Biochemist: Which surface does this nanobody cover on its target, a bacterial CENP-V/GFA domain-containing protein?

Target: MSAAEDQTARRTARCSCGGLTVTARGEPVQVNACSCLACQRMVGSAFSYTAFYSNDAVAIHGDHRSWREPREGGDGRWHERSFCPVCGSTVFVRLEYWPEMTGVSVGGFGDAAFPAPMGFYWTSSRHGWLETSGVEEHQAQ

Starting nanobody: QVQLVESGGGLVQAEGSLRLSCLVSGDYSGVFELGWYRQAPGKQREFVARIFGNGIIEYADSVRGRFTISKDNSKKTLYLQMGSLQPEDTAVYYCRLVSDGDYWGQGTQVTVSS

Co-folded model of the target and the binder:
């Protein structure tokens, strides 16, 4: 009862229409926000907010389409975003060099109590009005 | 940028021990993973051990119980303590840092003789 019930903690992220969902169990191994221009374009907003889980902790349901773009910096490694083909919401992402992990778009959880990012990346591209109290910042190189 | 430099490799007899170090220079913040990987001649690079950003540690089954990964953030150094070494542990060992990029060291040779 006790340990098994602690392991049943879970969150479900979904696209706007609900046709694509990702259920994540337990806590993420890393939570990040990123203001690089690719992330801003991906989300259509000031920054991305992504929670990373091991693949074993993630179940993906529903149709999705995916798009791979090279990493910023031009090394040829890809990031893959996956989105609902009906409503367009990006719900999860994969990184070429971190194939054992799945990133879940935190906005898809719809949970204002979701843990804050452990780090905020590419602050050199961050909108000047955006402040990140209590979050470690990482300026792009 | 980030640069990784491994050290501590060498020749050691079977059942021996060795400690690898990896010094990180440059941006050390926002780390998703610090890890050790290895590549034996004619084989693909394989996972050995890693520490995630939240502190969780994972080991490959082949080294669990024999190797210990640790880090010292103040020195920007990742360690791999290798015990009960066997000839099949012979490989070039690489340090890896995953953050907003994927960074690898040049590797250090570990050779275990019988």
């Amino acid at each position: 009862m006790s340990a098994a019930e602690d392991q049943t903690a879970r969150r479900t992220a979904r696209c706007s229409c609900g046709g694509l969902t990702v259920t994540a169990r337990g806590e993420p191994v890393q939570v990040n926000a990123c203001s690089c221009l690719a992330c801003q374009r991906m989300v259509g907003s000031a920054f991305s907010y992504t929670a990373f889980y091991s693949n074993d902790a993630v179940a993906i349901h529903g149709d999705h389409r995916s798009w791979r773009e090279p990493r910023e910096g031009g090394d040829g490694r890809w990031h893959e975003r996956s989105f609902c083909p009906v409503c367009g919401s990006t719900v999860f992402v994969r990184l070429e060099y971190w194939p054992e992990m799945t990133g879940v778009s935190v906005g898809g959880f719809g949970d204002a109590a979701f843990p804050a990012p452990m780090g905020f990346y590419w602050t050199s591209s961050r909108h000047g009005w955006l402040e990140t109290s209590g979050v470690e910042e990482h300026q792009a190189q | 940028q980030v640069q990784l430099v491994e050290s501590g490799g060498g020749l050691v007899q079977a059942e021996g021990s060795l400690r690898l170090s990896c010094l990180v220079s440059g941006d050390y913040s926002g780390v998703f993973e610090l890890g050790w990987y290895r590549q034996a001649p004619g084989k693909q690079r394989e996972f050995v051990a890693r520490i995630f950003g939240n502190g969780i540690i994972e080991y490959a089954d082949s080294v669990r119980g024999r190797f210990t990964i640790s880090k010292d953030n103040s020195k920007k150094t990742l360690y791999l303590q290798m015990g009960s070494l066997q000839p099949e542990d012979t490989a070039v060992y690489y340090c890896r840092l995953v953050s907003d990029g994927d960074y690898w060291g040049q590797g250090t040779q570990v050779t275990v003789s019988s």

Structural biologist: A patch of strands and loops, including target Val29, Tyr97, Trp98, Glu100 and Tyr121. Numbering is sequential along each chain, not an antibody scheme. All structures are models, and all outcomes are predictions drawn from them.

Biochemist: Would the CDR1 mutant p.Gly30His + p.Phe32Ile be expected to bind less well than the starting baseline?

Structural biologist: Yes, far less well, with no reliable pose. In the baseline, Gly30's backbone hydrogen-bonds to target Tyr121 and His138, while Phe32 rests against target Gln30, Asn32, Trp98 and Tyr121. Crowding or losing the ring could be responsible.

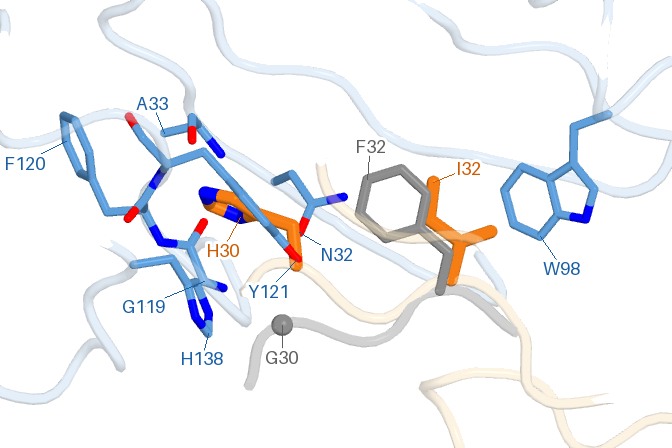
Substitutions p.Gly30His + p.Phe32Ile overlaid on the earlier pose near target Trp98, Tyr121 and His138, with old side chains gray, new ones orange and target residues blue. Dashes in these pictures mark polar contacts in a single prediction; the text goes by what most predictions agree on, which may be fewer bonds.

Biochemist: Does p.Asn54Tyr + p.Arg96Asn make a better or worse predicted binder?

Structural biologist: Far worse, and its placement is uncertain. Asn54 in CDR2 normally pairs backbones with target Val29, and Arg96 in CDR3 hydrogen-bonds to target Tyr97's backbone. Tyrosine may be too bulky, or asparagine too short.

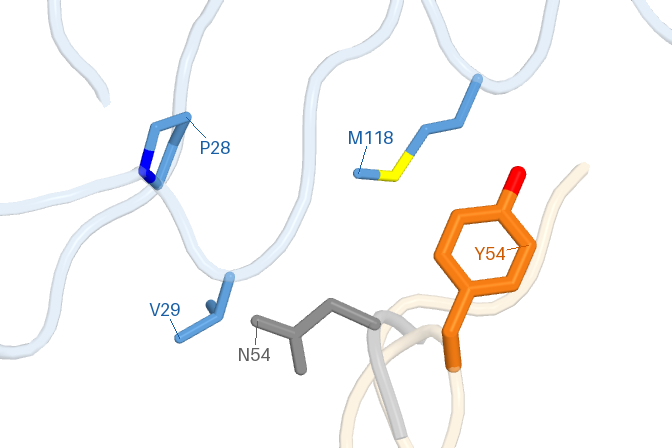
Substitution p.Asn54Tyr overlaid on the earlier pose near target Val29 and Met118.

Biochemist: Is p.Arg50Tyr + p.Asn54Glu, in CDR2, harmful or helpful?

Structural biologist: Very harmful, the prediction says, leaving no dependable pose. Tyrosine cannot reproduce Arg50's salt bridge to target Glu100, and glutamate would bring charge near hydrophobic target Val29 and Met118.

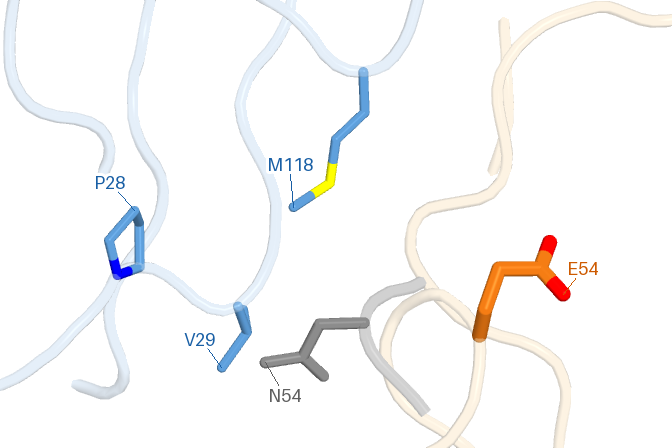
Substitution p.Asn54Glu overlaid on the earlier pose near target Val29 and Met118.

Biochemist: Is p.Phe52Leu predicted to strengthen or weaken binding?

Structural biologist: To weaken it. This CDR2 ring nestles against target Val29, Trp98 and Met101. The mutant's pose is unresolved, but leucine presumably fills that hydrophobic patch less fully.

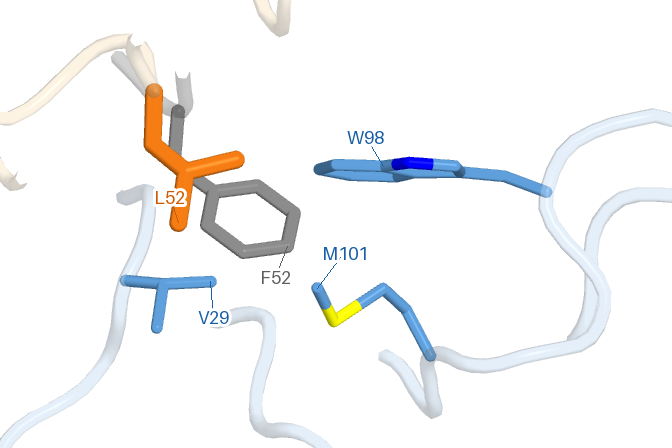
Substitution p.Phe52Leu beside target Val29, Trp98 and Met101.

Biochemist: Would p.Glu33Phe + p.Asp102Ser lower predicted binding?

Structural biologist: Yes, and no convincing pose emerges. Glu33 in CDR1 hydrogen-bonds to target Trp98; Asp102 in CDR3 lies against target Tyr97. Phenylalanine removes a charge near the similarly negative target Glu100, but cannot keep that bond. Either substitution could be responsible.

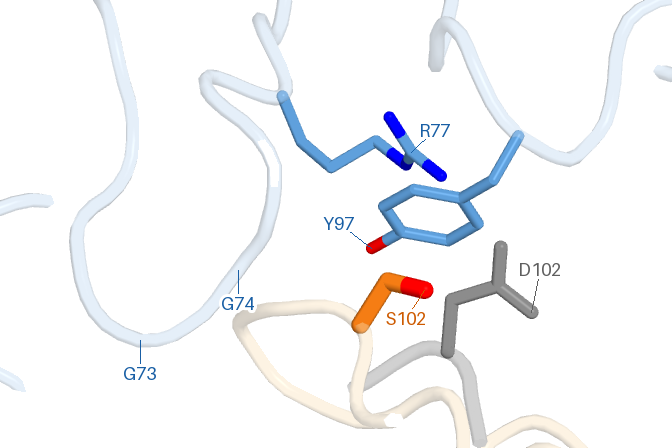
Substitution p.Asp102Ser near target Arg77 and Tyr97.

Biochemist: Does CDR3's p.Asp100Ala give a better or worse binder?

Structural biologist: Neither; predicted binding stays comparable. Aspartate contacts target Tyr121 and hydrogen-bonds to Trp122, whereas alanine only grazes target Arg71 and Tyr97. The aspartate apparently contributes little overall, and the baseline stands.

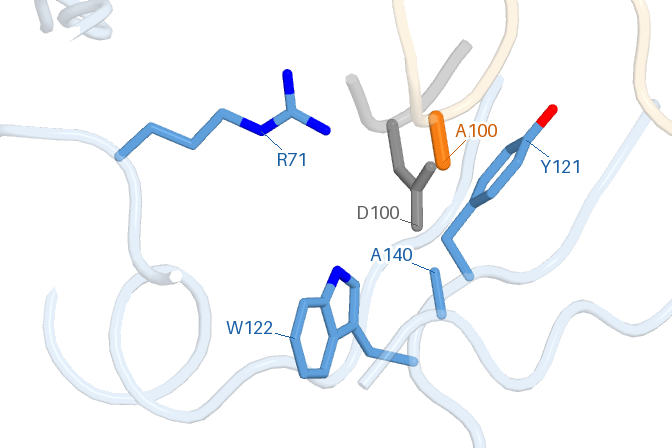
Substitution p.Asp100Ala near target Arg71, Tyr121 and Trp122.

Biochemist: Is neighbouring p.Gly101Asn harmful or helpful?

Structural biologist: Helpful, by prediction, so it enters the baseline. Glycine merely brushes target Tyr97; asparagine hydrogen-bonds to target Asp75 and Arg77, which suits an amide that both donates and accepts. Binder Asp100 also gains a backbone bond to target Tyr97, although Gly30 loses its bond to target His138.

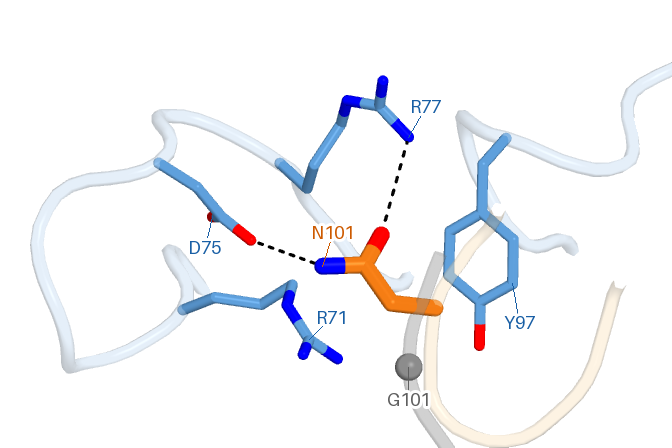
Substitution p.Gly101Asn beside target Asp75, Arg77 and Tyr97.

Biochemist: Is CDR2's p.Arg50Leu + p.Gly53Asn predicted to strengthen or weaken binding?

Structural biologist: To weaken it greatly, without a trustworthy pose. Leucine cannot form the salt bridge to target Glu100. Gly53 has only glancing contact with target Val29 and Gln30, though a side chain there might strain the turn.

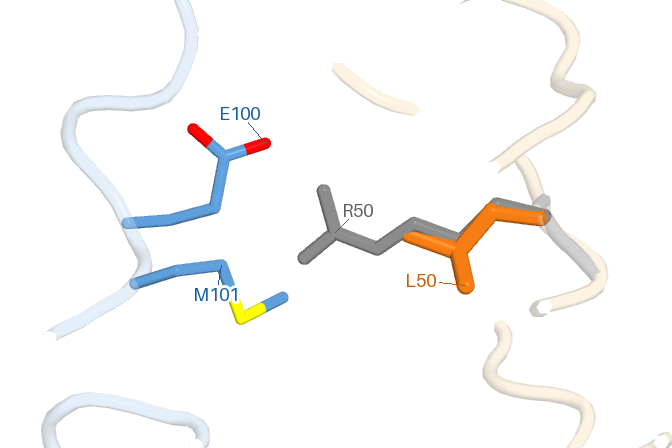
Substitution p.Arg50Leu overlaid on the earlier pose near target Glu100 and Met101.

Biochemist: Would p.Asn101Leu be expected to bind less well than the baseline?

Structural biologist: Yes. Leucine trades the hydrogen bonds to target Asp75 and Arg77 for contact with target Gly74. Binder Gly30 regains its bond to target His138, evidently too little compensation. Position 101 seems to need polarity more than bulk.

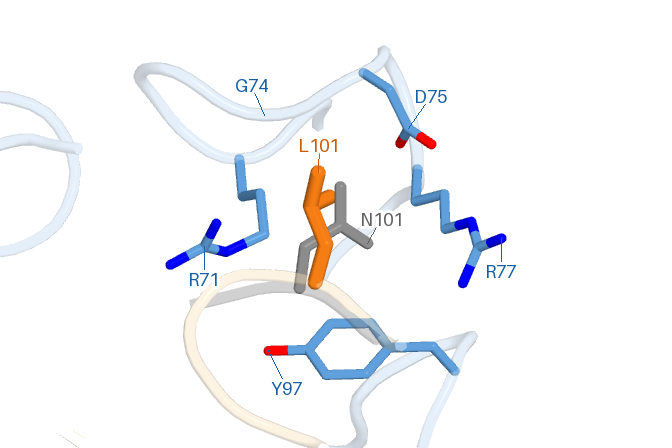
Substitution p.Asn101Leu near target Gly74, Asp75 and Arg77.

Biochemist: Is p.Ser29Leu + p.Arg96Ser a better or worse binder?

Structural biologist: Far worse in the prediction, and differently posed. CDR1's Ser29 hydrogen-bonds to target His138; leucine instead pairs backbones with target Phe120 and touches Thr132 and Glu136. Baseline Arg96 bonds to target Tyr97 and now also Glu100, but serine holds no stable contact. Losing that anchor may let the nanobody shift.

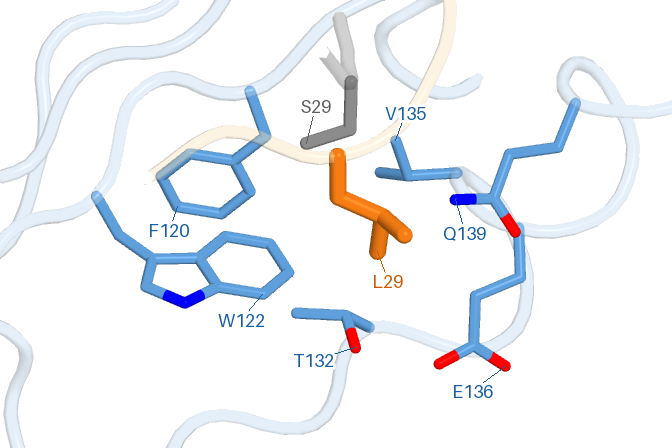
Substitution p.Ser29Leu near target Phe120, Thr132 and Glu136, with the old binder overlaid on the new pose.

Biochemist: Is p.Gly30Asn + p.Asp100Arg harmful or helpful?

Structural biologist: Predicted to be helpful, and both join the baseline. Asn30 contacts and hydrogen-bonds to target Tyr121 and His138, where glycine offers only a backbone bond to the former. Arg100 keeps the backbone bonds to target Arg71 and Tyr97 and lies along target Arg71, Tyr121 and Gln141. Binder Ser99 gains a backbone bond to target Tyr97, while Ser29 releases target His138. The added contact may outweigh repulsion between the arginines, but neither substitution can be credited alone.

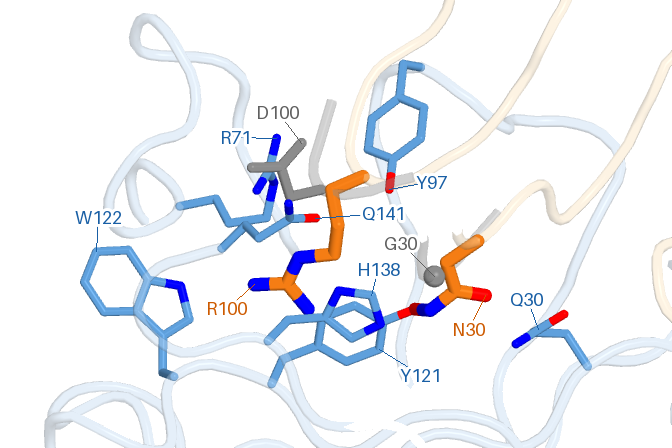
Substitutions p.Gly30Asn + p.Asp100Arg near target Arg71, Tyr121, His138 and Gln141.

Biochemist: Is p.Arg50Ala + p.Ser99Phe predicted to strengthen or weaken binding?

Structural biologist: To weaken it sharply, with the pose left uncertain. Alanine cannot pair with target Glu100, and a large ring could disturb CDR3 where Ser99's backbone meets target Tyr97.

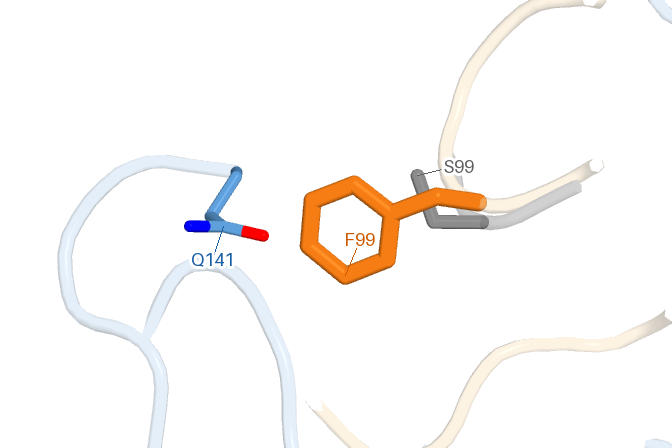
Substitution p.Ser99Phe overlaid on the earlier pose near target Gln141.

Biochemist: Would p.Arg50Gly + p.Arg100Ala reduce predicted binding?

Structural biologist: Yes, greatly, again without a credible pose. It removes both the arginine that pairs with target Glu100 and the one lying against target Tyr121. Alanine at binder position 100 is tolerated in the starting design, which makes Arg50 the likelier cause.

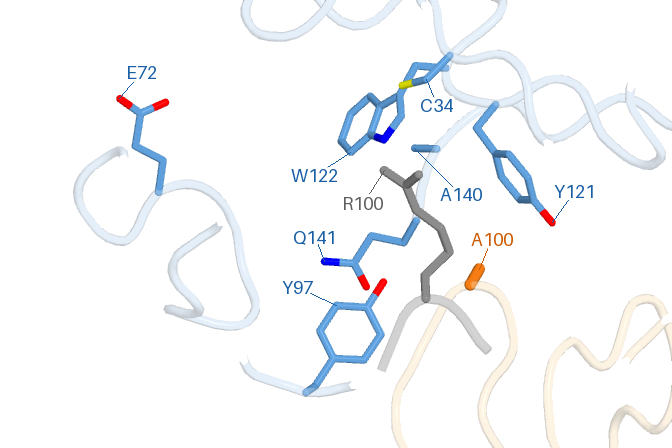
Substitution p.Arg100Ala near target Tyr121, Trp122 and Gln141.

Biochemist: Does p.Asn30Ser + p.Glu33Lys make a better or worse predicted binder?

Structural biologist: Far worse, with no settled placement. Serine may fall short of target Tyr121 and His138. Lysine might attract target Glu100, but cannot accept a hydrogen bond from target Trp98 as glutamate can.

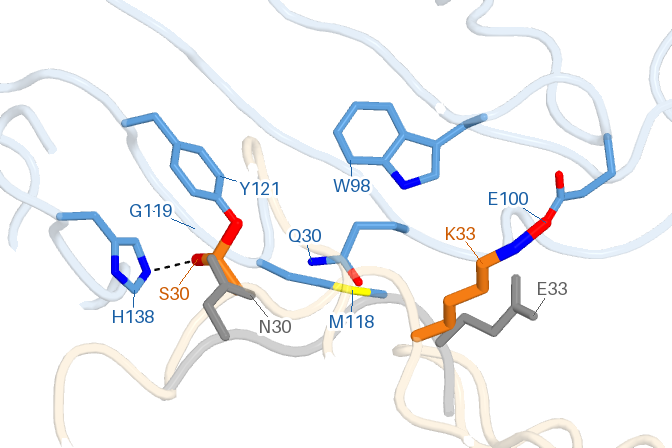
Substitutions p.Asn30Ser + p.Glu33Lys near target Trp98, Glu100, Tyr121 and His138.

Biochemist: Is p.Phe32Trp + p.Arg100Tyr harmful or helpful?

Structural biologist: Helpful in the model, giving a new baseline. Trp32 keeps phenylalanine's contacts with target Gln30, Trp98 and Tyr121, adds target Asn32 and Leu95, and hydrogen-bonds to that tyrosine. Tyr100 keeps arginine's contacts without repelling target Arg71, and hydrogen-bonds to target Trp122 and Glu72's backbone. Binder Ser29 gains a bond to target Glu136, and Asn101 to target Gly73 and Gln141, while Asn30 loses one to target His138. Both rings plausibly help by combining breadth with a polar group.

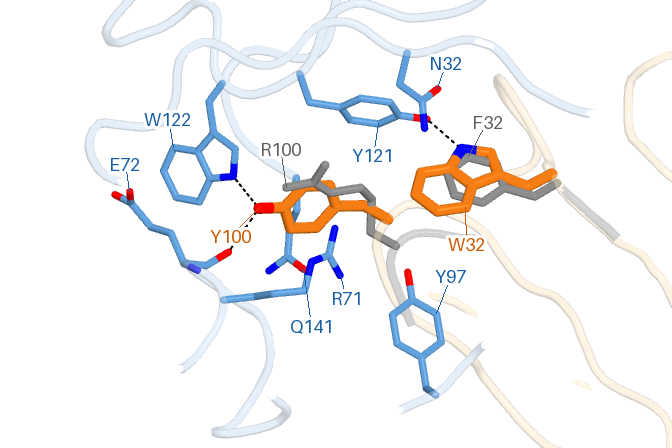
Substitutions p.Phe32Trp + p.Arg100Tyr near target Asn32, Glu72, Tyr121 and Trp122.

Biochemist: Is p.Tyr100Ile + p.Asn101Gly predicted to strengthen or weaken binding?

Structural biologist: To weaken it. Isoleucine still meets target Tyr97, Tyr121 and Gln141 but loses Arg71, Glu72 and Trp122. Glycine forfeits the bonds to target Gly73, Arg77 and Gln141. Binder Asn54 regains its backbone pairing with target Val29, apparently not enough.

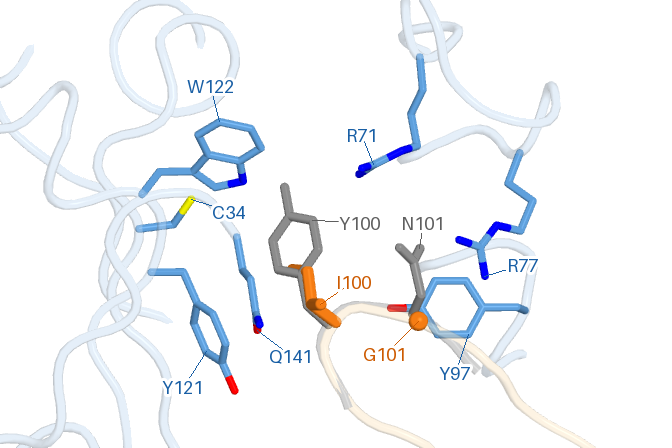
Substitutions p.Tyr100Ile + p.Asn101Gly near target Arg71, Arg77, Tyr121 and Trp122.

Biochemist: Which design is best overall?

Structural biologist: The one carrying p.Gly30Asn + p.Phe32Trp + p.Asp100Tyr + p.Gly101Asn. It is predicted to bind far better than the start, with a confidently modelled interface.

Final nanobody: QVQLVESGGGLVQAEGSLRLSCLVSGDYSNVWELGWYRQAPGKQREFVARIFGNGIIEYADSVRGRFTISKDNSKKTLYLQMGSLQPEDTAVYYCRLVSYNDYWGQGTQVTVSS

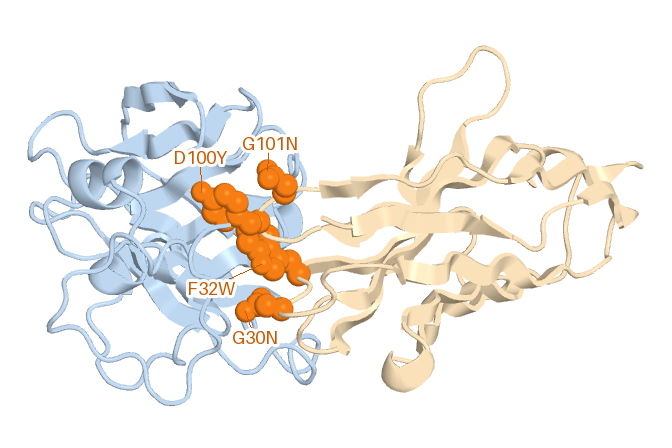
The final complex, with target pale blue, binder pale orange and side chains differing from the start as orange spheres.

Biochemist: What does this target want from a binder?

Structural biologist: The predictions favor aromatics at binder positions 32, 52 and 100: tryptophan and phenylalanine against target Trp98 and its surroundings, and tyrosine by target Tyr121 and Trp122. They favor asparagines at binder positions 30 and 101, bonding to target Tyr121 and Arg77 respectively. They also support keeping binder Arg50 for target Glu100, Arg96 for target Tyr97, Glu33 for target Trp98 and Asn54 beside target Val29, although those four are only ever replaced alongside another substitution. Avoid removing these polar anchors, swapping the rings for aliphatic side chains, or putting a hydrophobic residue at binder position 101.